# Substitutions in a nanobody against Bartonella quintana BQ09720

The target is BQ09720, a UPF0102 protein from Bartonella quintana. Its site is a largely helical surface where aromatic side chains lie among basic ones, bordered by strands and loops.

Target sequence: MKKERRQKSFHRGVRAEKWAAWWLRFKWFHIAEIRFKTKCGEIDLIARRGNLVLIVEVKARSTLAEAMAAVSRMNERRIEAAADIWLARQKDRALLDVRFDLIAILPWRLPQHIPAFFTSDK

Starting nanobody: ELQLVESGGGLVQAGGSLTVSCAASGRISSRYVLGWSRQAPGKERELVAVIITGTTIKYADTVKGRFTISRDNAKNTLYLQMNSLKPEDTAMYYCAAIRRYNLDIQYWGQGTQVTVSG

The predicted pose of the binder on its target:
Amino acid sequence: MKKERRQKSFHRGVRAEKWAAWWLRFKWFHIAEIRFKTKCGEIDLIARRGNLVLIVEVKARSTLAEAMAAVSRMNERRIEAAADIWLARQKDRALLDVRFDLIAILPWRLPQHIPAFFTSDK
Amino acid sequence: ELQLVESGGGLVQAGGSLTVSCAASGRISSRYVLGWSRQAPGKERELVAVIITGTTIKYADTVKGRFTISRDNAKNTLYLQMNSLKPEDTAMYYCAAIRRYNLDIQYWGQGTQVTVSG
Repeated sequence: MKKERRQKSFHRGVRAEKWAAWWLRFKWFHIAEIRFKTKCGEIDLIARRGNLVLIVEVKARSTLAEAMAAVSRMNERRIEAAADIWLARQKDRALLDVRFDLIAILPWRLPQHIPAFFTSDK
Repeated sequence: ELQLVESGGGLVQAGGSLTVSCAASGRISSRYVLGWSRQAPGKERELVAVIITGTTIKYADTVKGRFTISRDNAKNTLYLQMNSLKPEDTAMYYCAAIRRYNLDIQYWGQGTQVTVSG
């Protein structure tokens, strides 16, 4: 029961990430990473448009409120840690403007994009 | 390389209708996610309509019920039928084909201007 439900949730999340990536392409973003994993955390999508870098969390939920509630402070800290690792690999790091966004995948609608969903505590 | 050329834009009165077309230089097969985006002056580009699979179509809430996306595979052409046009629909309209399984491969047209006078 628990194992089967986790597998279904994992497959739904993978499809949601792919949909969010296509949607971002239609907004002229280049998709730099899908499911960027590190020891410190993982990021669902990393996208770029010029010097703007989006660090994107993707949540597939029935409502926007549920999607927003699904991102915890622990998730944010892990996302920030993984983002630092990815940024350290970029030759143009000094030019980049980084933003942490949420994309909610909702039934029967285009993705809902919440820019600057959280900010780094720096 | 796939080339996309939009046409059919123009000036239209509020409440009127207009169809924009996107002619492709080659096959626009199921390997692409096909869509229309638009950009009004001073605004970010927004996705208006998309064909995700053969029959899976999605629209922005602002155009749902008024706009219809379609394609003709024999003519390699993507269409956007726009009815009940509003001044807020004034924008440059762009078609795009994004490779379904390789996001680095995308093709965009140069755009066609739609102006709705009110």

Nothing here is measured: all structures and binding effects are computational predictions. Numbering runs sequentially along each chain rather than by an antibody scheme. Target residues are labelled as such, and all others belong to the nanobody.

At the start, V33, L47, V50, A96, I98 and W108 surround target F26. CDR3 also lies against target W22 and R25, while framework D61 forms a salt bridge with target R109. Each variant is built on, and compared with, the best design so far, called the working design.

## D104→N

Q: With D104→N in CDR3, would you predict a stronger or weaker binder?

A: Neither; it is comparable and is not kept. Both side chains only graze target R25, H30 and I31, so the charge seems to contribute little here.

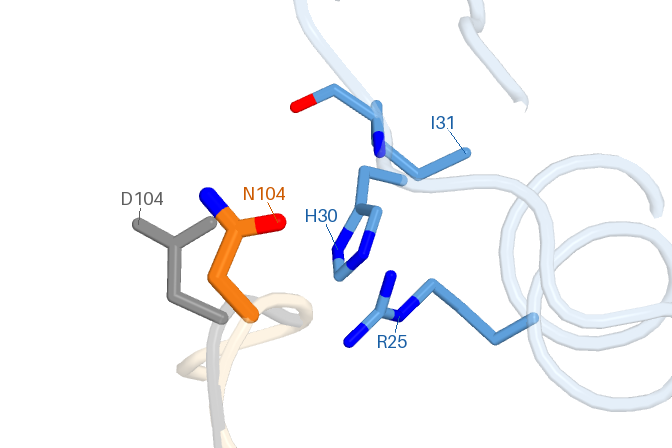
D104→N near target R25, H30 and I31, with the old side chain gray, the new one orange and target residues blue. Dashes in these pictures mark polar contacts in a single prediction; the text follows the consensus of the predictions, so the two can differ.

## Q106→D

Q: In the model, does Q106→D in CDR3 tighten or loosen the complex?

A: It tightens it, and this variant becomes the working design. Glutamine rests against target R25, whereas aspartate forms a salt bridge with it. R99 and N102 gain backbone hydrogen bonds to that arginine as L103 loses one, suggesting that the charge pair helps resettle the loop.

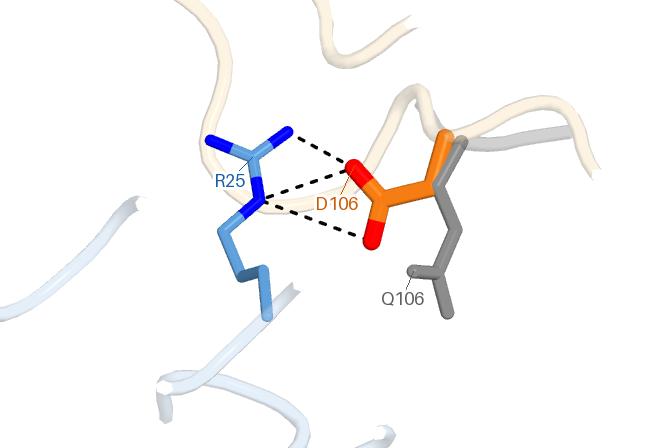
Q106→D beside target R25.

## I105→N

Q: Is predicted binding diminished in the I105→N variant?

A: No, it is about the same, and I105 stays. This CDR3 position loses its backbone hydrogen bond to target R25. New packing, of I98 on target W22 and W108 on target R25, may compensate.

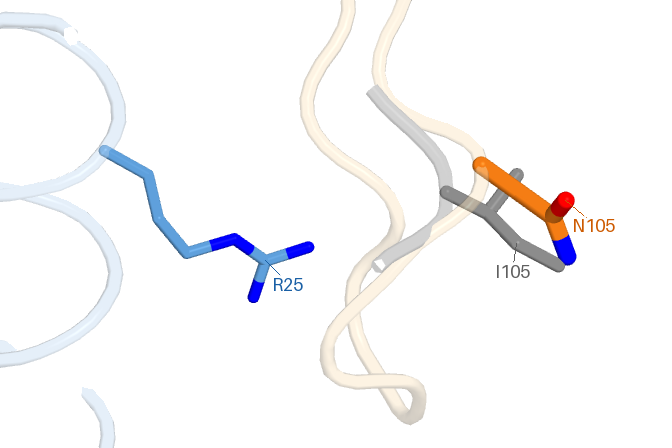
I105→N beside target R25.

## L34→W, G35→I, R100→F and D106→V

Q: What do L34→W and G35→I in CDR1, with R100→F and D106→V in CDR3, do to predicted affinity?

A: They reduce it greatly and are dropped. No reliable pose emerges. Valine cannot keep the salt bridge to target R25, R100's contacts with target W22 are at risk, and added bulk near target F26 may crowd the interface, but no single substitution can be blamed.

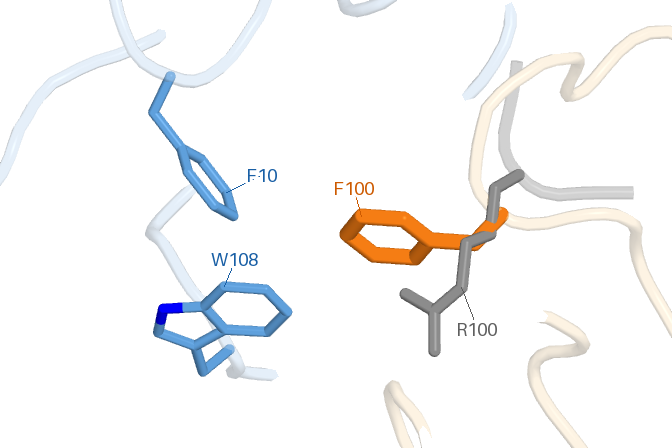
R100→F with target F10 and W108, the old binder overlaid on the new pose.

## I98→V

Q: Would you estimate that I98→V in CDR3 improves, impairs or maintains binding?

A: It is predicted to impair it severely, so I98 stays. Isoleucine lies against target R25 and F26. Valine, one carbon smaller, may fill that space poorly, though its pose is too uncertain to tell.

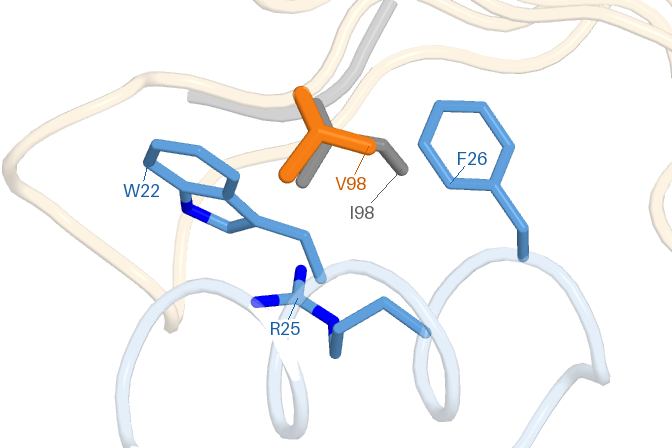
I98→V with target W22, R25 and F26.

## V33→F

Q: If V33→F is made in CDR1, would you expect a stronger or weaker binder?

A: Much weaker in the model, and it is discarded. Valine fits against target W22 and F26, where a phenyl ring may lack room. There is no dependable pose to confirm this.

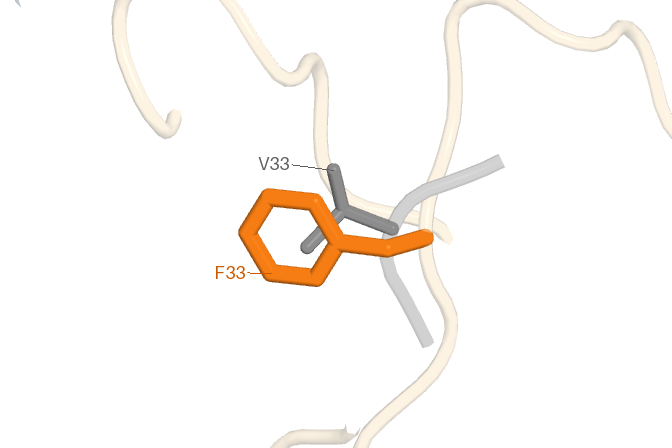
V33→F, the old binder overlaid on the new pose, with no target residue near enough to draw.

## R31→M

Q: Does R31→M in CDR1 tighten or loosen the modelled complex?

A: It loosens it greatly, so R31 stays. The arginine has no steady target contact and the variant cannot be placed reliably, so the contacts do not explain the loss.

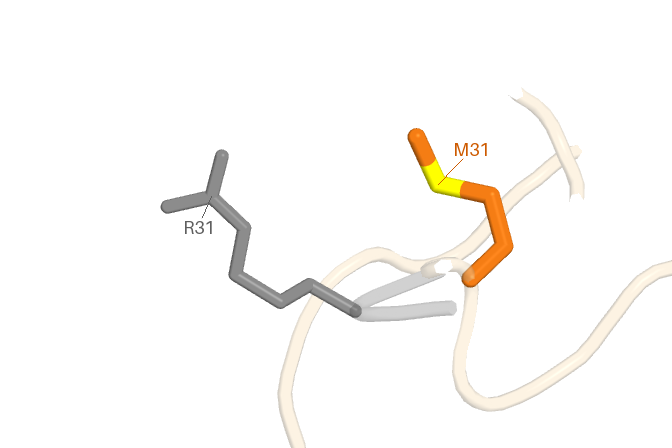
R31→M, with no target residue near enough to draw.

## R99→H

Q: Is computed binding diminished in the R99→H variant?

A: No, it is enhanced, and H99 joins the working design. Either residue at this CDR3 position makes a backbone hydrogen bond to target R25, so the contacts offer no explanation. Removing positive charge near a basic surface may help.

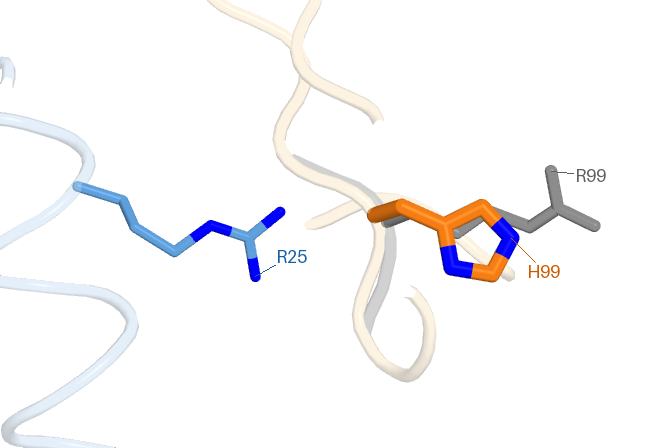
R99→H beside target R25.

## N102→S

Q: A basic question, but what does N102→S in CDR3 do to predicted affinity?

A: It leaves it about the same and is not adopted. The hydrogen bond to target R25 survives, as is plausible for a bond made through the backbone.

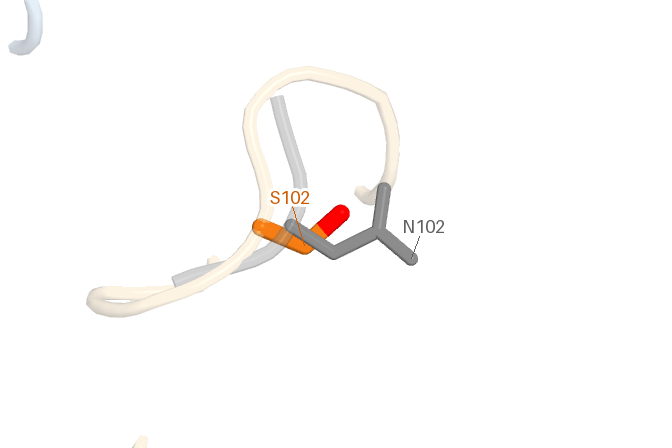
N102→S, with no target residue close enough to show.

## I98→L

Q: Is I98→L expected to improve, impair or maintain binding?

A: It likely maintains it, and the working design is unchanged. Leucine covers target R25 and F26 as isoleucine does. Given the valine result, size seems to matter more than branching.

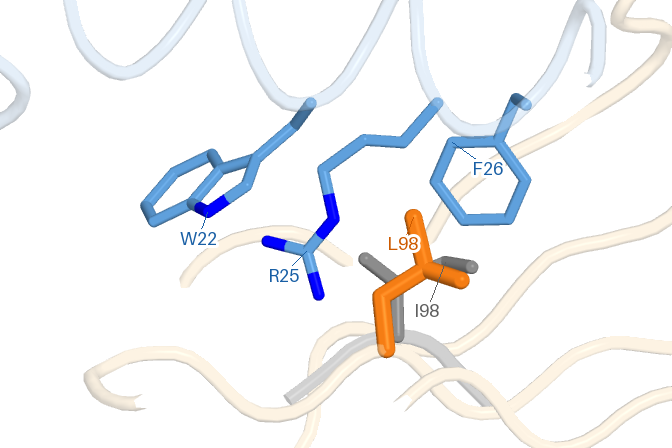
I98→L with target W22, R25 and F26.

## I98→L, Y101→D, L103→P and D104→N

Q: With I98→L, Y101→D, L103→P and D104→N together in CDR3, would you predict a stronger or weaker binder?

A: Stronger, and all four enter the working design. Y101 has no steady contact, whereas D101 forms a salt bridge with target K18. L98 adds contact with target W22, P103 trades target I34 for target R25, and N104 remains peripheral. The substitutions at 98 and 104 are each neutral alone, making the salt bridge a plausible cause, though this variant does not isolate it.

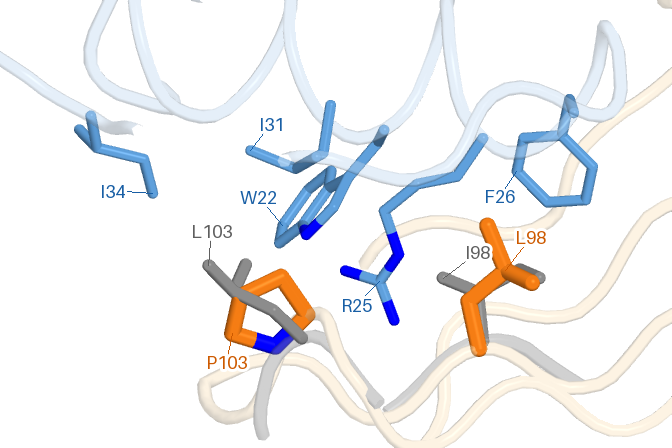
I98→L and L103→P with target W22, R25, F26, I31 and I34.

## P103→E

Q: In the model, does P103→E tighten or loosen the complex?

A: Neither, so P103 stays. Glutamate lies against target R25 and I31, as proline does, without forming a salt bridge. Merely placing an acid near an arginine appears insufficient.

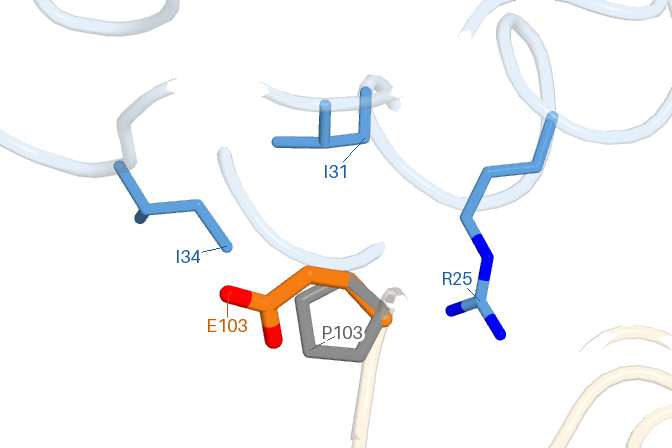
P103→E with target R25, I31 and I34.

## A96→I

Q: Is predicted binding diminished by A96→I, at the base of CDR3?

A: Yes, greatly, and A96 stays. Isoleucine keeps alanine's contact with target F26 and adds target W28. However, the nanobody's W108 loses target F26, E44 loses its salt bridge to target R49, and R45 comes close to that same positive residue. The extra bulk probably shifts the framework unfavorably.

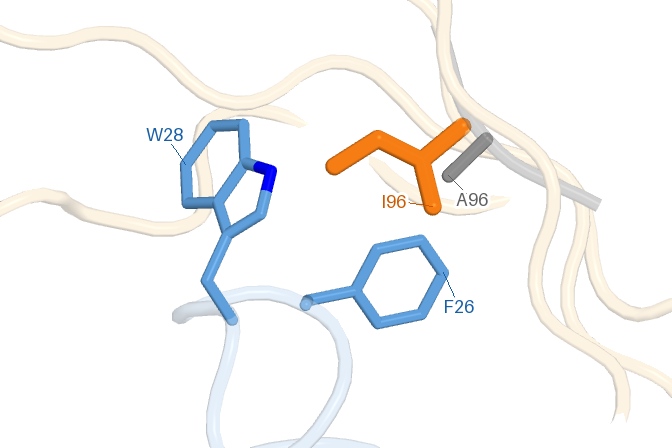
A96→I with target F26 and W28.

## Y59→F

Q: What does Y59→F in CDR2 do to computed affinity?

A: It leaves it essentially alone and is not kept. Both rings only brush target L110, and the hydroxyl appears dispensable.

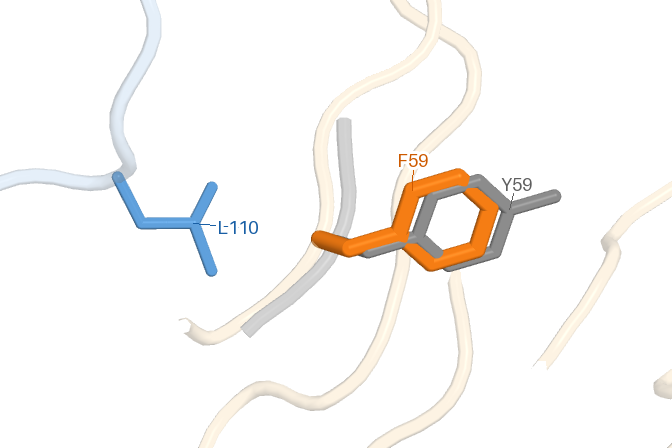
Y59→F near target L110.

## G35→M, L98→I, P103→D and D106→W

Q: Would you estimate that G35→M, L98→I, P103→D and D106→W together improve, impair or maintain binding?

A: They are predicted to impair it severely, and none is kept. The pose is unreliable. Tryptophan cannot form the salt bridge to target R25, and methionine may crowd target F26. Isoleucine is already tolerated at 98, but the cause remains unresolved.

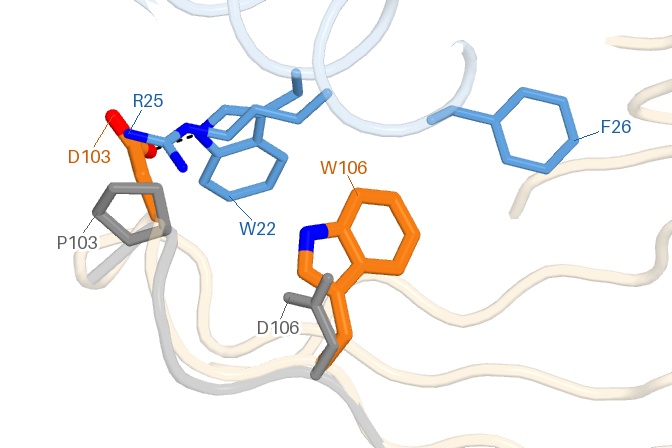
P103→D and D106→W with target W22, R25 and F26, the old binder overlaid on the new pose.

## L98→V

Q: If L98→V is made, is the modelled binder stronger or weaker?

A: Much weaker, so L98 stays. Valine still touches target R25 and F26 but no longer reaches target W22, and H99 loses its backbone hydrogen bond to target R25. Valine again seems too small to seat the loop.

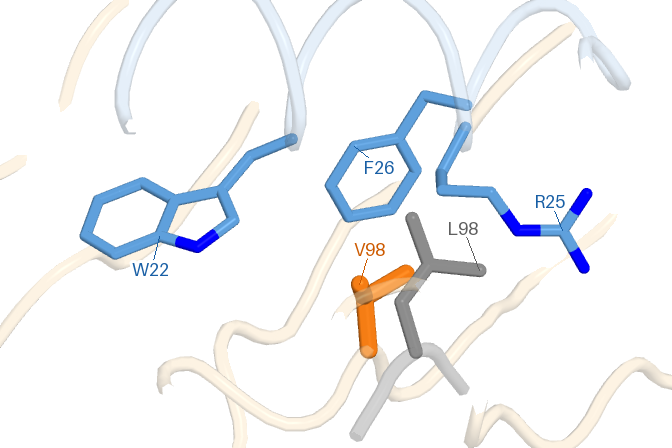
L98→V with target W22, R25 and F26.

## A96→W, H99→D, R100→I and D106→W

Q: Do A96→W, H99→D, R100→I and D106→W in CDR3 tighten or loosen the modelled complex?

A: They loosen it greatly and are dropped. The original residues contact target W22, R25 and F26, while the variant has no trustworthy pose. Since isoleucine is poorly tolerated at 96, tryptophan there is a reasonable but unproven suspect.

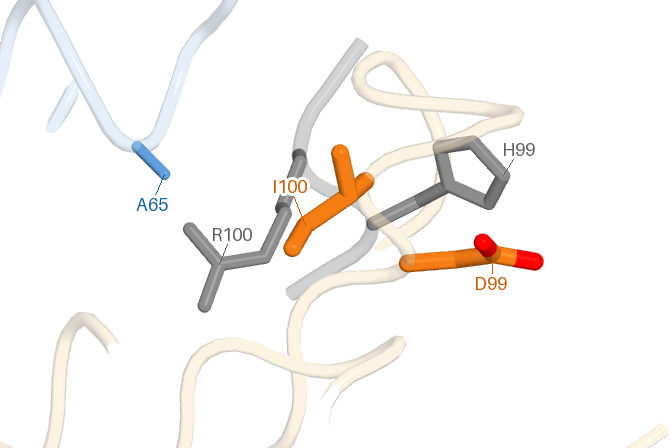
R100→I and H99→D with target A65, the old binder overlaid on the new pose.

## D106→W

Q: Is predicted binding diminished by D106→W alone?

A: No, it is comparable, and D106 stays. Tryptophan exchanges the salt bridge for packing against target R25, W28 and F29, which apparently compensates. By itself, then, it does not account for the losses in the two combinations containing it.

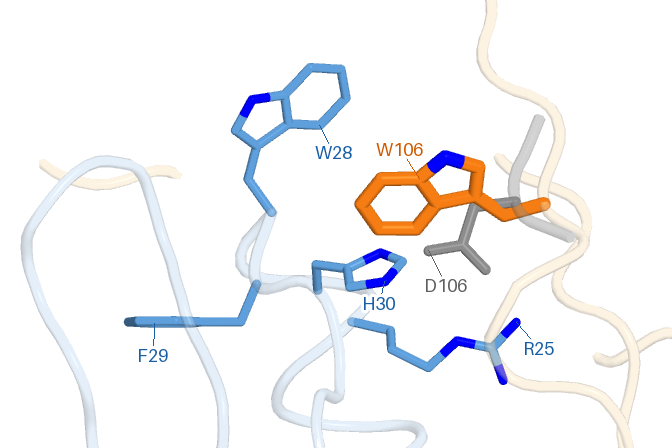
D106→W with target R25, W28, F29 and H30.

## P103→L

Q: What does P103→L do to predicted affinity?

A: It leaves it about the same, and P103 stays. Leucine keeps contact with target R25 and I31 and regains target I34. Proline thus seems unnecessary for the earlier four-substitution gain, which points indirectly to D101.

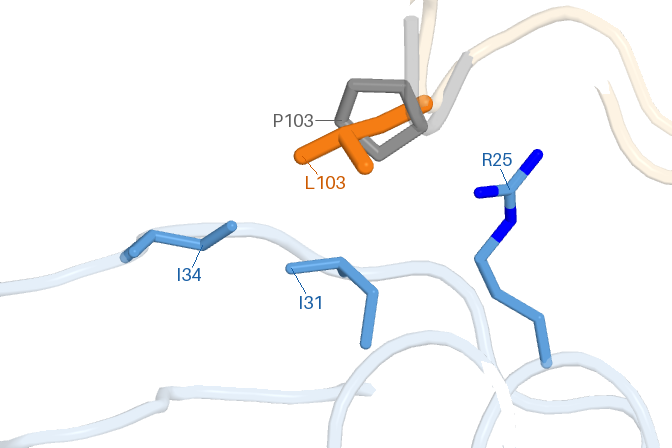
P103→L with target R25, I31 and I34.

## The resulting design

The best design overall: ELQLVESGGGLVQAGGSLTVSCAASGRISSRYVLGWSRQAPGKERELVAVIITGTTIKYADTVKGRFTISRDNAKNTLYLQMNSLKPEDTAMYYCAALHRDNPNIDYWGQGTQVTVSG

It carries I98→L, R99→H, Y101→D, L103→P, D104→N and Q106→D. It is predicted to bind far better than the start, with moderate confidence in the modelled interface.

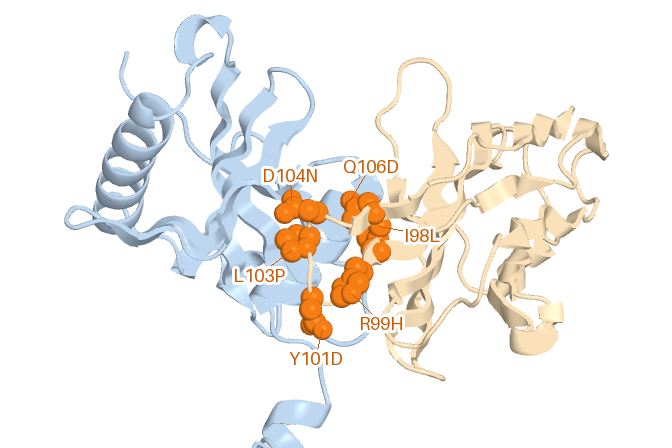
The final complex, with the target pale blue, the binder pale orange and side chains that differ from the start as orange spheres.

## What this target wants from a binder

The predictions favor a closely fitted hydrophobic center around target W22 and F26: valine at 33, alanine at 96, and leucine or isoleucine at 98, supported by L47, V50 and W108.

Around it, they favor acids positioned to pair with basic residues: D106 with target R25 and probably D101 with target K18, alongside framework E44 and D61. Tryptophan serves comparably at 106, and histidine is preferred to arginine at 99. Positions 59 and 102 through 105 tolerate the single substitutions tried.

The predictions argue against adding bulk at 33 or 96, shrinking 98 to valine, or replacing R31 with methionine. Enlarging G35 is also suspect, although it is tested only in combinations.